The target is PSHAa1659, a small UPF0434 protein from Pseudoalteromonas translucida. The site spans its N-terminal region and a stretch of strand, with hydrophobic side chains bordered by charged ones.

Target sequence: MAFDTKLLEIIACPVCKGKLRFDKENSELISTAAKLAYPVIDDIPVLLENEARELSLDEVQKWNS

Starting minibinder, 84 residues: GKKYKFGAVTKDKDGTKKIAALDDDGKPVSIEVKPDGTIEITGDGTKDEAKEIVKQAKNDPNFPKTDDQKKVLDEIEKALEENQ

The predicted pose of the binder on its target:
């Protein structure tokens, strides 16, 4: 099964508690406020700061627009 | 019995622990344990249902569990057993 975006209603960024957005192309959950992308592995988000990658400035601007 | 599809096990910087899942109907369910031990359950869940969710998460071979996630699951289970 693919990642079910209904989970976004009940999960939040563990760093800033902000809303997460699903990046289907990269299979990531995006925290624009924390400037982090969390991996989604086998349809399961890994919401741990030490597993996240930093967003580039271009990526932050993309998700903020 | 009811089967859950697990979505996340997290621990926030303030110490709040959460497990999030989808039930058989695809409805979101979460258990949140605050640092003071307060338990909040969404999706019309009960504490008995929350215990089942944690039990299934710990035993689900398809749900990736890091060492930190295992610790969070154990902490949630303990809080539910203390029945605050």
């Amino acid at each position: 099964m693919a990642f079910d975006t209904k989970l976004l209603e009940i999960i939040a960024c563990p760093v800033c508690k902000g809303k997460l957005r699903f990046d289907k192309e990269n299979s990531e959950l995006i925290s624009t406020a924390a400037k982090l992308a969390y991996p989604v592995i086998d349809d399961i988000p890994v919401l741990l700061e030490n597993e996240a990658r930093e967003l580039s400035l271009d990526e932050v601007q993309k998700w903020n627009s | 019995g009811k089967k859950y599809k697990f979505g996340a096990v997290t621990k926030d910087k303030d110490g709040t622990k959460k497990i999030a899942a989808l039930d058989d109907d695809g409805k979101p369910v979460s258990i949140e344990v605050k640092p003071d031990g307060t338990i909040e359950i969404t999706g019309d869940g009960t504490k008995d249902e929350a215990k089942e969710i944690v039990k299934q998460a710990k035993n689900d071979p398809n749900f990736p569990k890091t060492d930190d996630q295992k610790k969070v699951l154990d902490e949630i289970e303990k809080a539910l057993e203390e029945n605050q």

All structures and binding outcomes here are computed predictions, not measurements. Each candidate is made from the best design so far, called the reference, and compared with it. Substitutions are always in the binder.

## Candidate 1

What does G7K/G26D, replacing a loop glycine and a strand glycine in a binder with no reliable docked position, do to predicted affinity?

Predicted affinity rises, and this becomes the reference. Binder Asp26 forms a salt bridge with target Lys6, though near the like-charged target Asp4, while Lys7 only grazes target Ile44. The bridge may help, but neither substitution is tested alone.

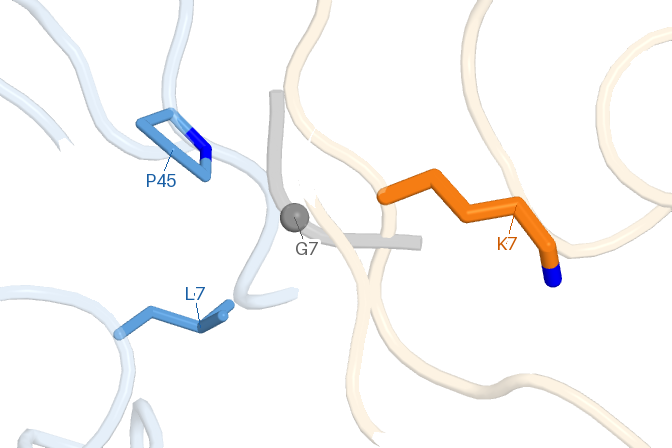
G7K, with the old residue gray, the new one orange, and target Leu7 and Pro45 blue. The close-ups each come from a single predicted structure, whose polar contacts are dashed; the discussion ignores those that don't recur across predictions.

## Candidate 2

How does the binder fare with T10Q, at a strand position resting on target Leu47?

It probably outperforms the reference, and replaces it. Gln10 keeps that contact and hydrogen-bonds to the backbone of target Ala12, although binder Asp12 loses its salt bridge to target Lys17. The longer amide side chain may fit this spot better.

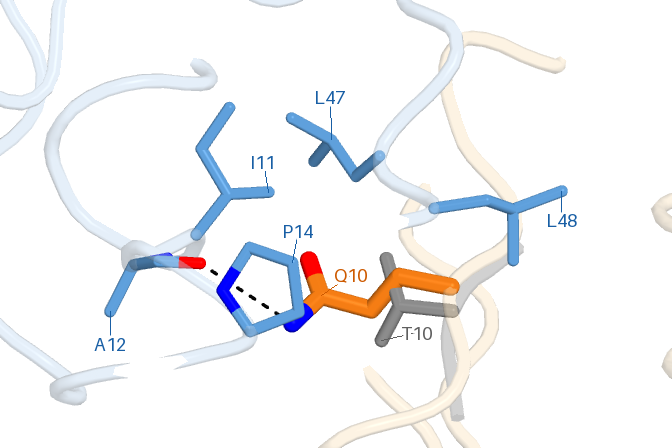
T10Q among target Ile11, Ala12, Pro14, Leu47 and Leu48.

## Candidate 3

Does K7Y/P28W, replacing residues that touch target Leu7 and Ile10 respectively, make the binder stickier?

No, it is predicted to be about equally sticky, and the reference stays. Tyr7 only brushes target Ile44 and Pro45, and Trp28 still meets target Ile10. Contacts gained near the target's N-terminus may offset losses elsewhere.

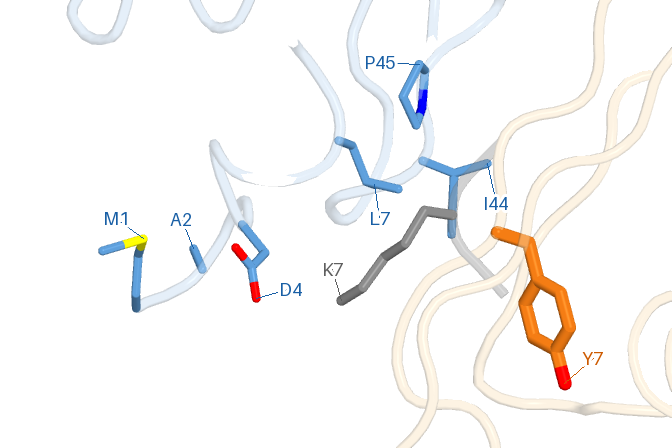
K7Y with nearby target residues, including Leu7, Ile44 and Pro45.

## Candidate 4

Binder Lys11 skims target Pro14, Leu47 and Leu48; Lys65 pairs with target Asp42 and touches Ile44; Gln69 hydrogen-bonds to target Pro45's backbone and touches Val46. How does K11G/K65H/Q69I change predicted affinity?

Predicted affinity falls, so the candidate is dropped. Gly11 makes a backbone hydrogen bond with target Leu47, but His65 has no stable partner and Ile69 retains only target Val46. Losing the lysine's salt bridge and packing is one possible cause.

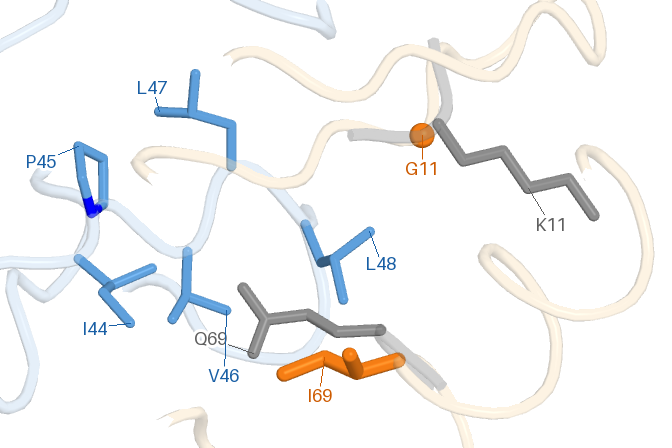
Q69I and K11G along target Ile44 through Leu48.

## Candidate 5

Binder Asp26 lies near target Asp4, while Asp68 hydrogen-bonds to target Asn50 near Glu51. How does D26R/D68F compare with the reference?

It probably underperforms slightly, and is set aside. Arg26 forms a salt bridge with target Asp4, and Phe68 rests on target Leu48. Removing acid-to-acid repulsion looks attractive, but the hydrogen bond goes and arginine sits against positive target Lys6, which may cancel the benefit.

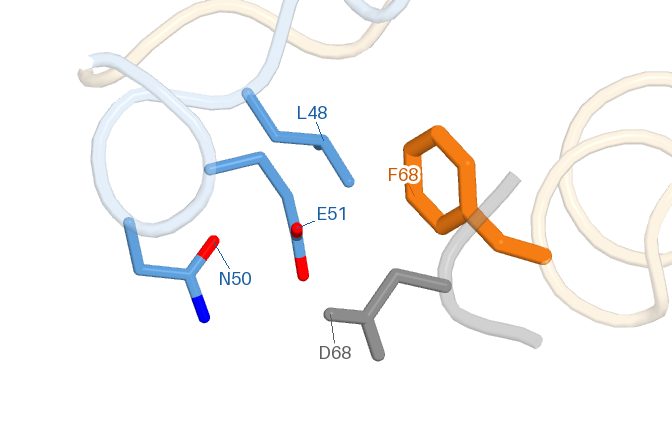
D68F beside target Leu48, Asn50 and Glu51.

## Candidate 6

Binder Ala8 touches target Pro45, Asp12 touches target Pro14, and Lys65 engages target Asp42 and Ile44. Does A8M/D12I/K65M make the binder stickier?

No, it is predicted to be less sticky, and is discarded. The binder no longer docks reliably, so new contacts cannot be read. Crowding at position 8 or loss of the lysine's charge could contribute.

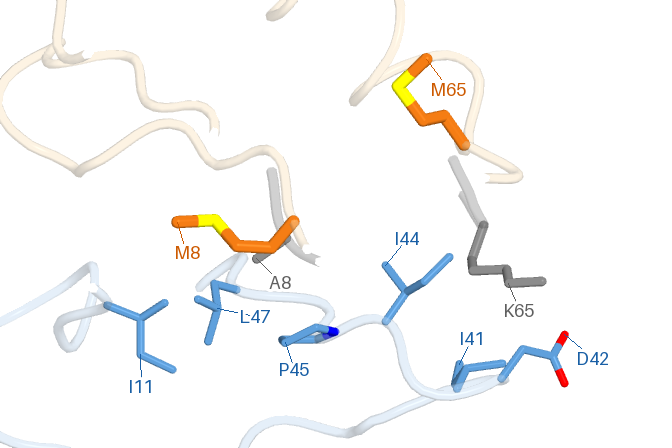
A8M and K65M with target residues including Asp42, Ile44 and Pro45.

## Candidate 7

Binder Lys7 touches target Leu7, Gln10 meets target Ala12 and Leu47, and Asp26 neighbors target Asp4. What happens to predicted affinity with K7A/Q10I/D26G?

Predicted affinity holds steady, leaving the reference unchanged. Ala7 and Ile10 preserve the leucine contacts, and Gly26 hardly reaches target Lys6. The glutamine's hydrogen bond disappears, perhaps compensated by a backbone bond between binder Lys11 and target Leu47.

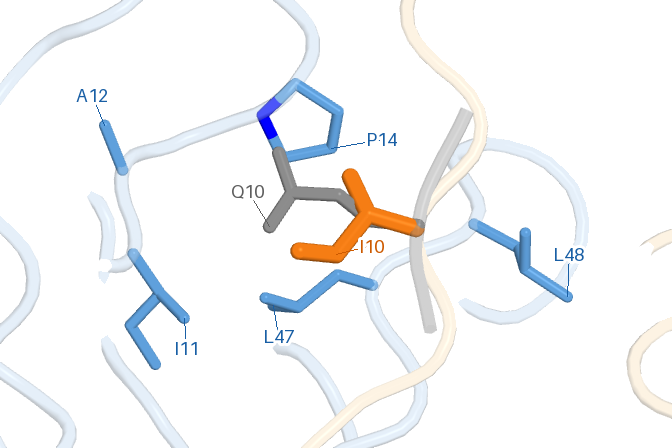
Q10I among target Ile11, Ala12, Pro14, Leu47 and Leu48.

## Candidate 8

How does the binder fare with K7A alone, shortening the lysine that lies against target Leu7?

It probably matches the reference, which stays. Alanine still reaches that leucine, suggesting that the lysine's length and charge add little here.

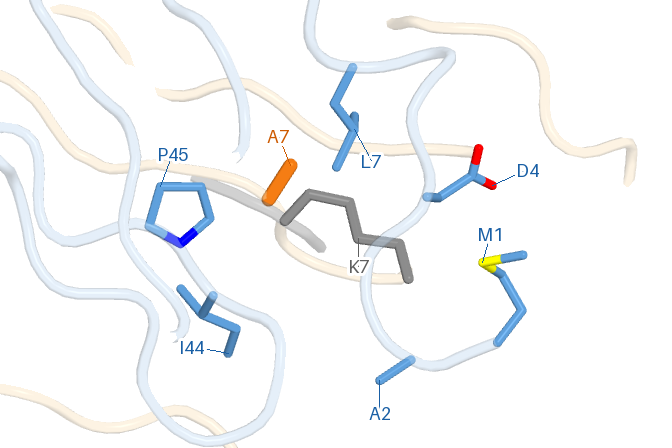
K7A with target residues including Asp4, Leu7 and Ile44.

## Candidate 9

Does D12I, replacing a strand aspartate that touches target Pro14, make the binder stickier?

No, it is modelled as about equally sticky, and is not kept. Ile12 leans on target Lys17 instead, apparently an even trade. This points toward A8M, K65M or the combination as the trouble in candidate 6.

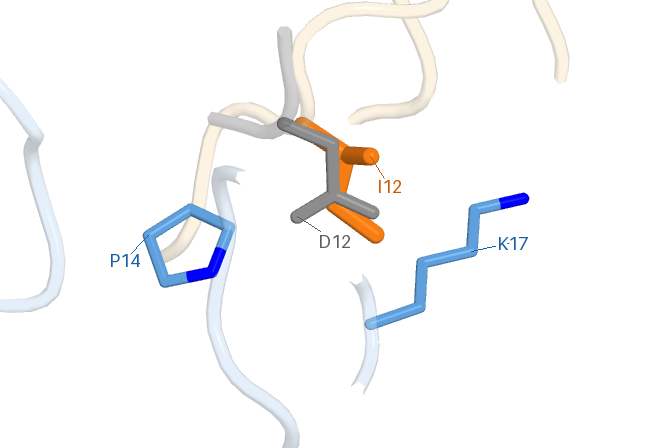
D12I beside target Pro14 and Lys17.

## Candidate 10

What change in predicted affinity follows F6P, at a loop position that scarcely meets target Ile44?

Predicted affinity rises, and F6P is carried forward. Pro6 makes the same marginal contact, so direct packing does not explain the gain. Elsewhere, binder Lys65 reaches target Ile41 and binder Thr66 hydrogen-bonds to target Glu51. Proline restricts the backbone and may help seat the binder.

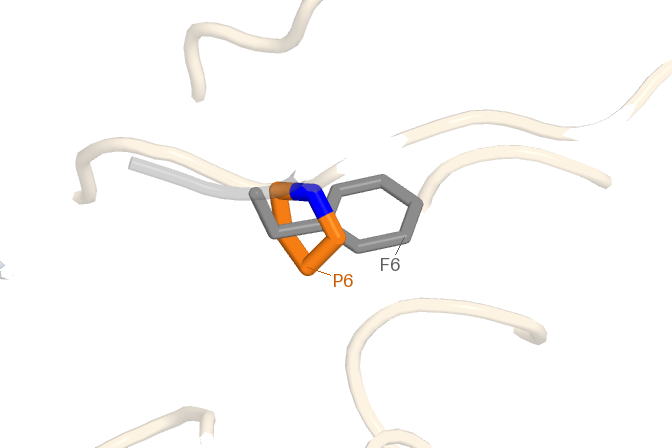
F6P, with no target residue close enough to draw.

## Candidate 11

Binder Phe63 touches target Ile44; Thr66 and Gln69 both touch target Val46, and hydrogen-bond to target Glu51 and Pro45 respectively. How does F63Y/T66Y/Q69V compare with the reference?

It probably outperforms the reference slightly, and takes its place. The new side chains keep the packing but give up those hydrogen bonds. Binder Ala8 and Val9 gain contacts along target Pro45 and Val46, including a backbone hydrogen bond, so closer strand pairing may explain the combined gain.

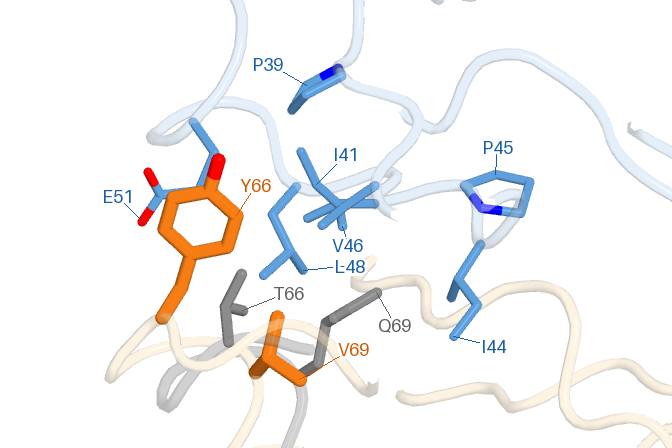
T66Y and Q69V with target residues including Pro45, Val46 and Glu51.

## Candidate 12

Binder Lys13 rests on target Val15, Ala20 skims target Leu7, Ile10 and Ile11, and Val69 touches target Val46. Does K13L/A20W/V69M make the binder stickier?

No, it is expected to be less sticky, and the reference stands. Leu13 adds a backbone hydrogen bond to target Pro14, Trp20 covers target Ile10 and Ile11, and Met69 retains target Val46. However, binder Val9 loses its backbone bonds to target Pro45 and Leu47. Added bulk may pry the strands apart.

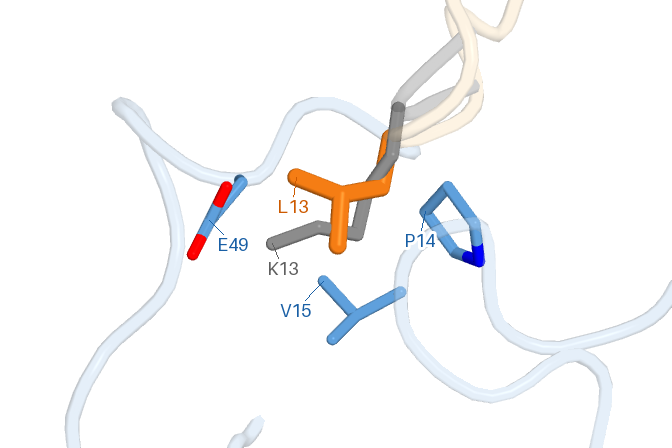
K13L beside target Pro14, Val15 and Glu49.

## Candidate 13

How does predicted affinity respond to P64Q, replacing a loop proline that lies against target Ile41, Ile44 and Val46?

Predicted affinity falls sharply, so proline stays. Gln64 finds no lasting contact, and binder Val9 loses its pairing with the target strand. A flexible, polar side chain probably replaces neither the ring's hydrophobic fit nor its hold on the loop's shape.

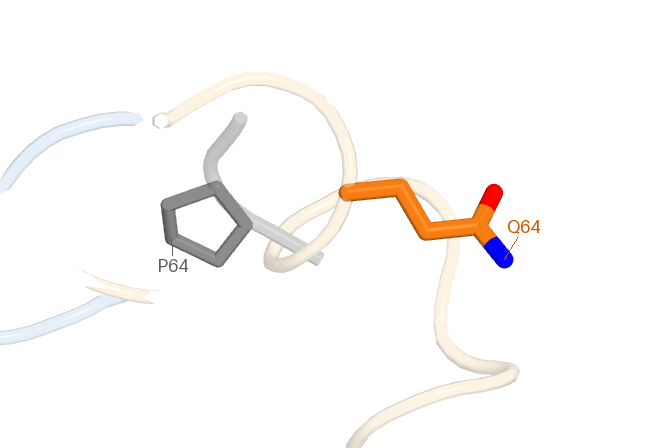
P64Q, with the old binder laid onto the new pose and no target residue close enough to draw.

## Candidate 14

How does the binder fare with Q10M, where the glutamine now lies against target Pro14 and Leu47?

It probably underperforms the reference, and is dropped. Met10 touches the same residues, so the contacts do not explain the decline. The amide's ability to bond to target Ala12 might matter, but that bond comes and goes, and isoleucine is tolerated in candidate 7.

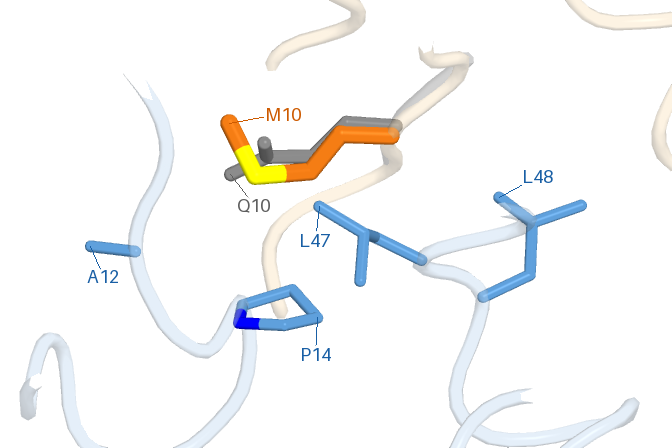
Q10M among target Ala12, Pro14, Leu47 and Leu48.

## Candidate 15

Binder Lys7 now grazes target Ile44, Asp26 pairs with target Lys6 near Asp4, and Val29 has no consistent target contact. Does K7P/D26G/V29F make the binder stickier?

Yes, it is predicted to be stickier, and becomes the reference. Pro7, Gly26 and Phe29 only brush target Ile44, Lys6 and Ile10 respectively. Binder Lys5, however, gains contact with target Met1 and a salt bridge to target Asp4. The benefit may be indirect, and no single substitution can be credited.

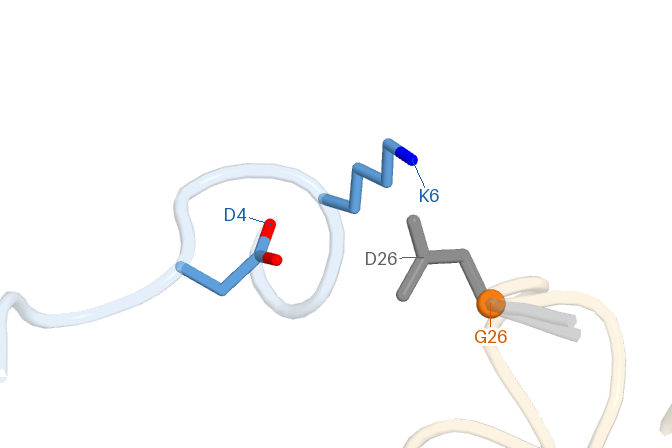
D26G beside target Asp4 and Lys6.

## Candidate 16

What does T42I, at a strand position with no regular target partner, do to predicted affinity?

Predicted affinity holds steady, and the reference remains. Ile42 reaches target Ile10 while binder Lys5 loses target Met1, so the added hydrophobic contact seems to bring no net benefit.

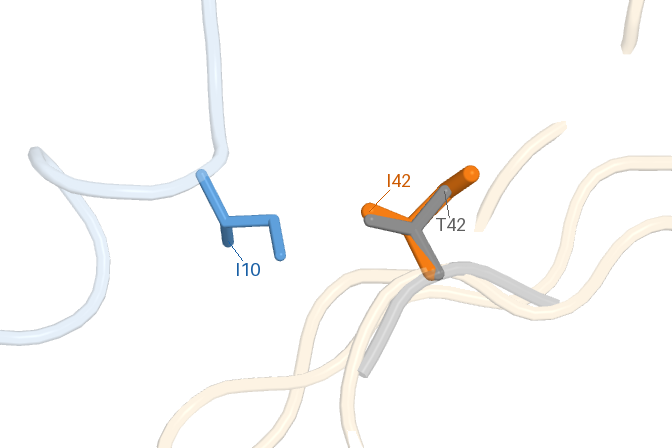
T42I beside target Ile10.

## The resulting design

Candidate 15 is the overall best, carrying F6P/G7P/T10Q/V29F/F63Y/T66Y/Q69V, with position 26 back to glycine. It is predicted to bind far better than the start, with moderate confidence in the modelled interface.

Final sequence: GKKYKPPAVQKDKDGTKKIAALDDDGKPFSIEVKPDGTIEITGDGTKDEAKEIVKQAKNDPNYPKYDDVKKVLDEIEKALEENQ

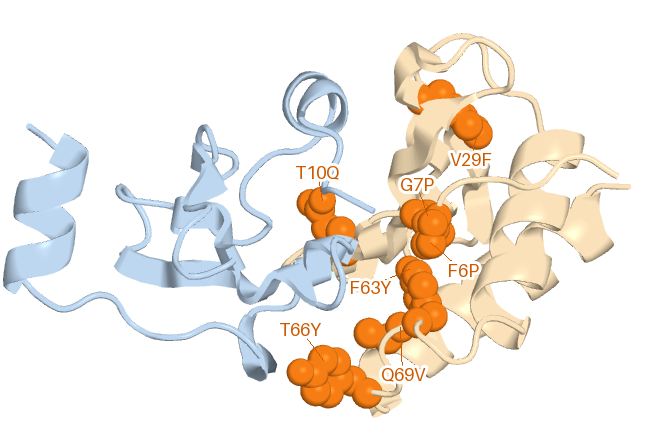
The final complex, with the target pale blue, the binder pale orange, and side chains that differ from the start as orange spheres.

## What this target wants

The predictions favor a binder strand paired with the target's, with Val9 and Lys11 bonding to the target backbone along Pro45 to Leu47. Beside it, they most clearly favor Pro64 against target Ile41, Ile44 and Val46, flanked in the best design by the aromatic Tyr63 and Tyr66. Glutamine is preferred over threonine or methionine at binder position 10, and proline over phenylalanine at position 6.

At the edges, binder Lys5 and Lys13 complement target Asp4 and Glu49, and binder Asp68 hydrogen-bonds to target Asn50. Binder Ala20, Leu22 and Pro28 supply nonpolar cover around target Leu7 and Ile10. None of these is tested alone, while single substitutions show some tolerance at binder positions 7 and 12.

The predictions argue most strongly against trading Pro64 for a flexible, polar residue. More tentatively, they disfavor combinations that remove Lys65 or enlarge Ala8 or Ala20. Extra hydrophobic contact is not expected to help if it comes at the cost of strand pairing.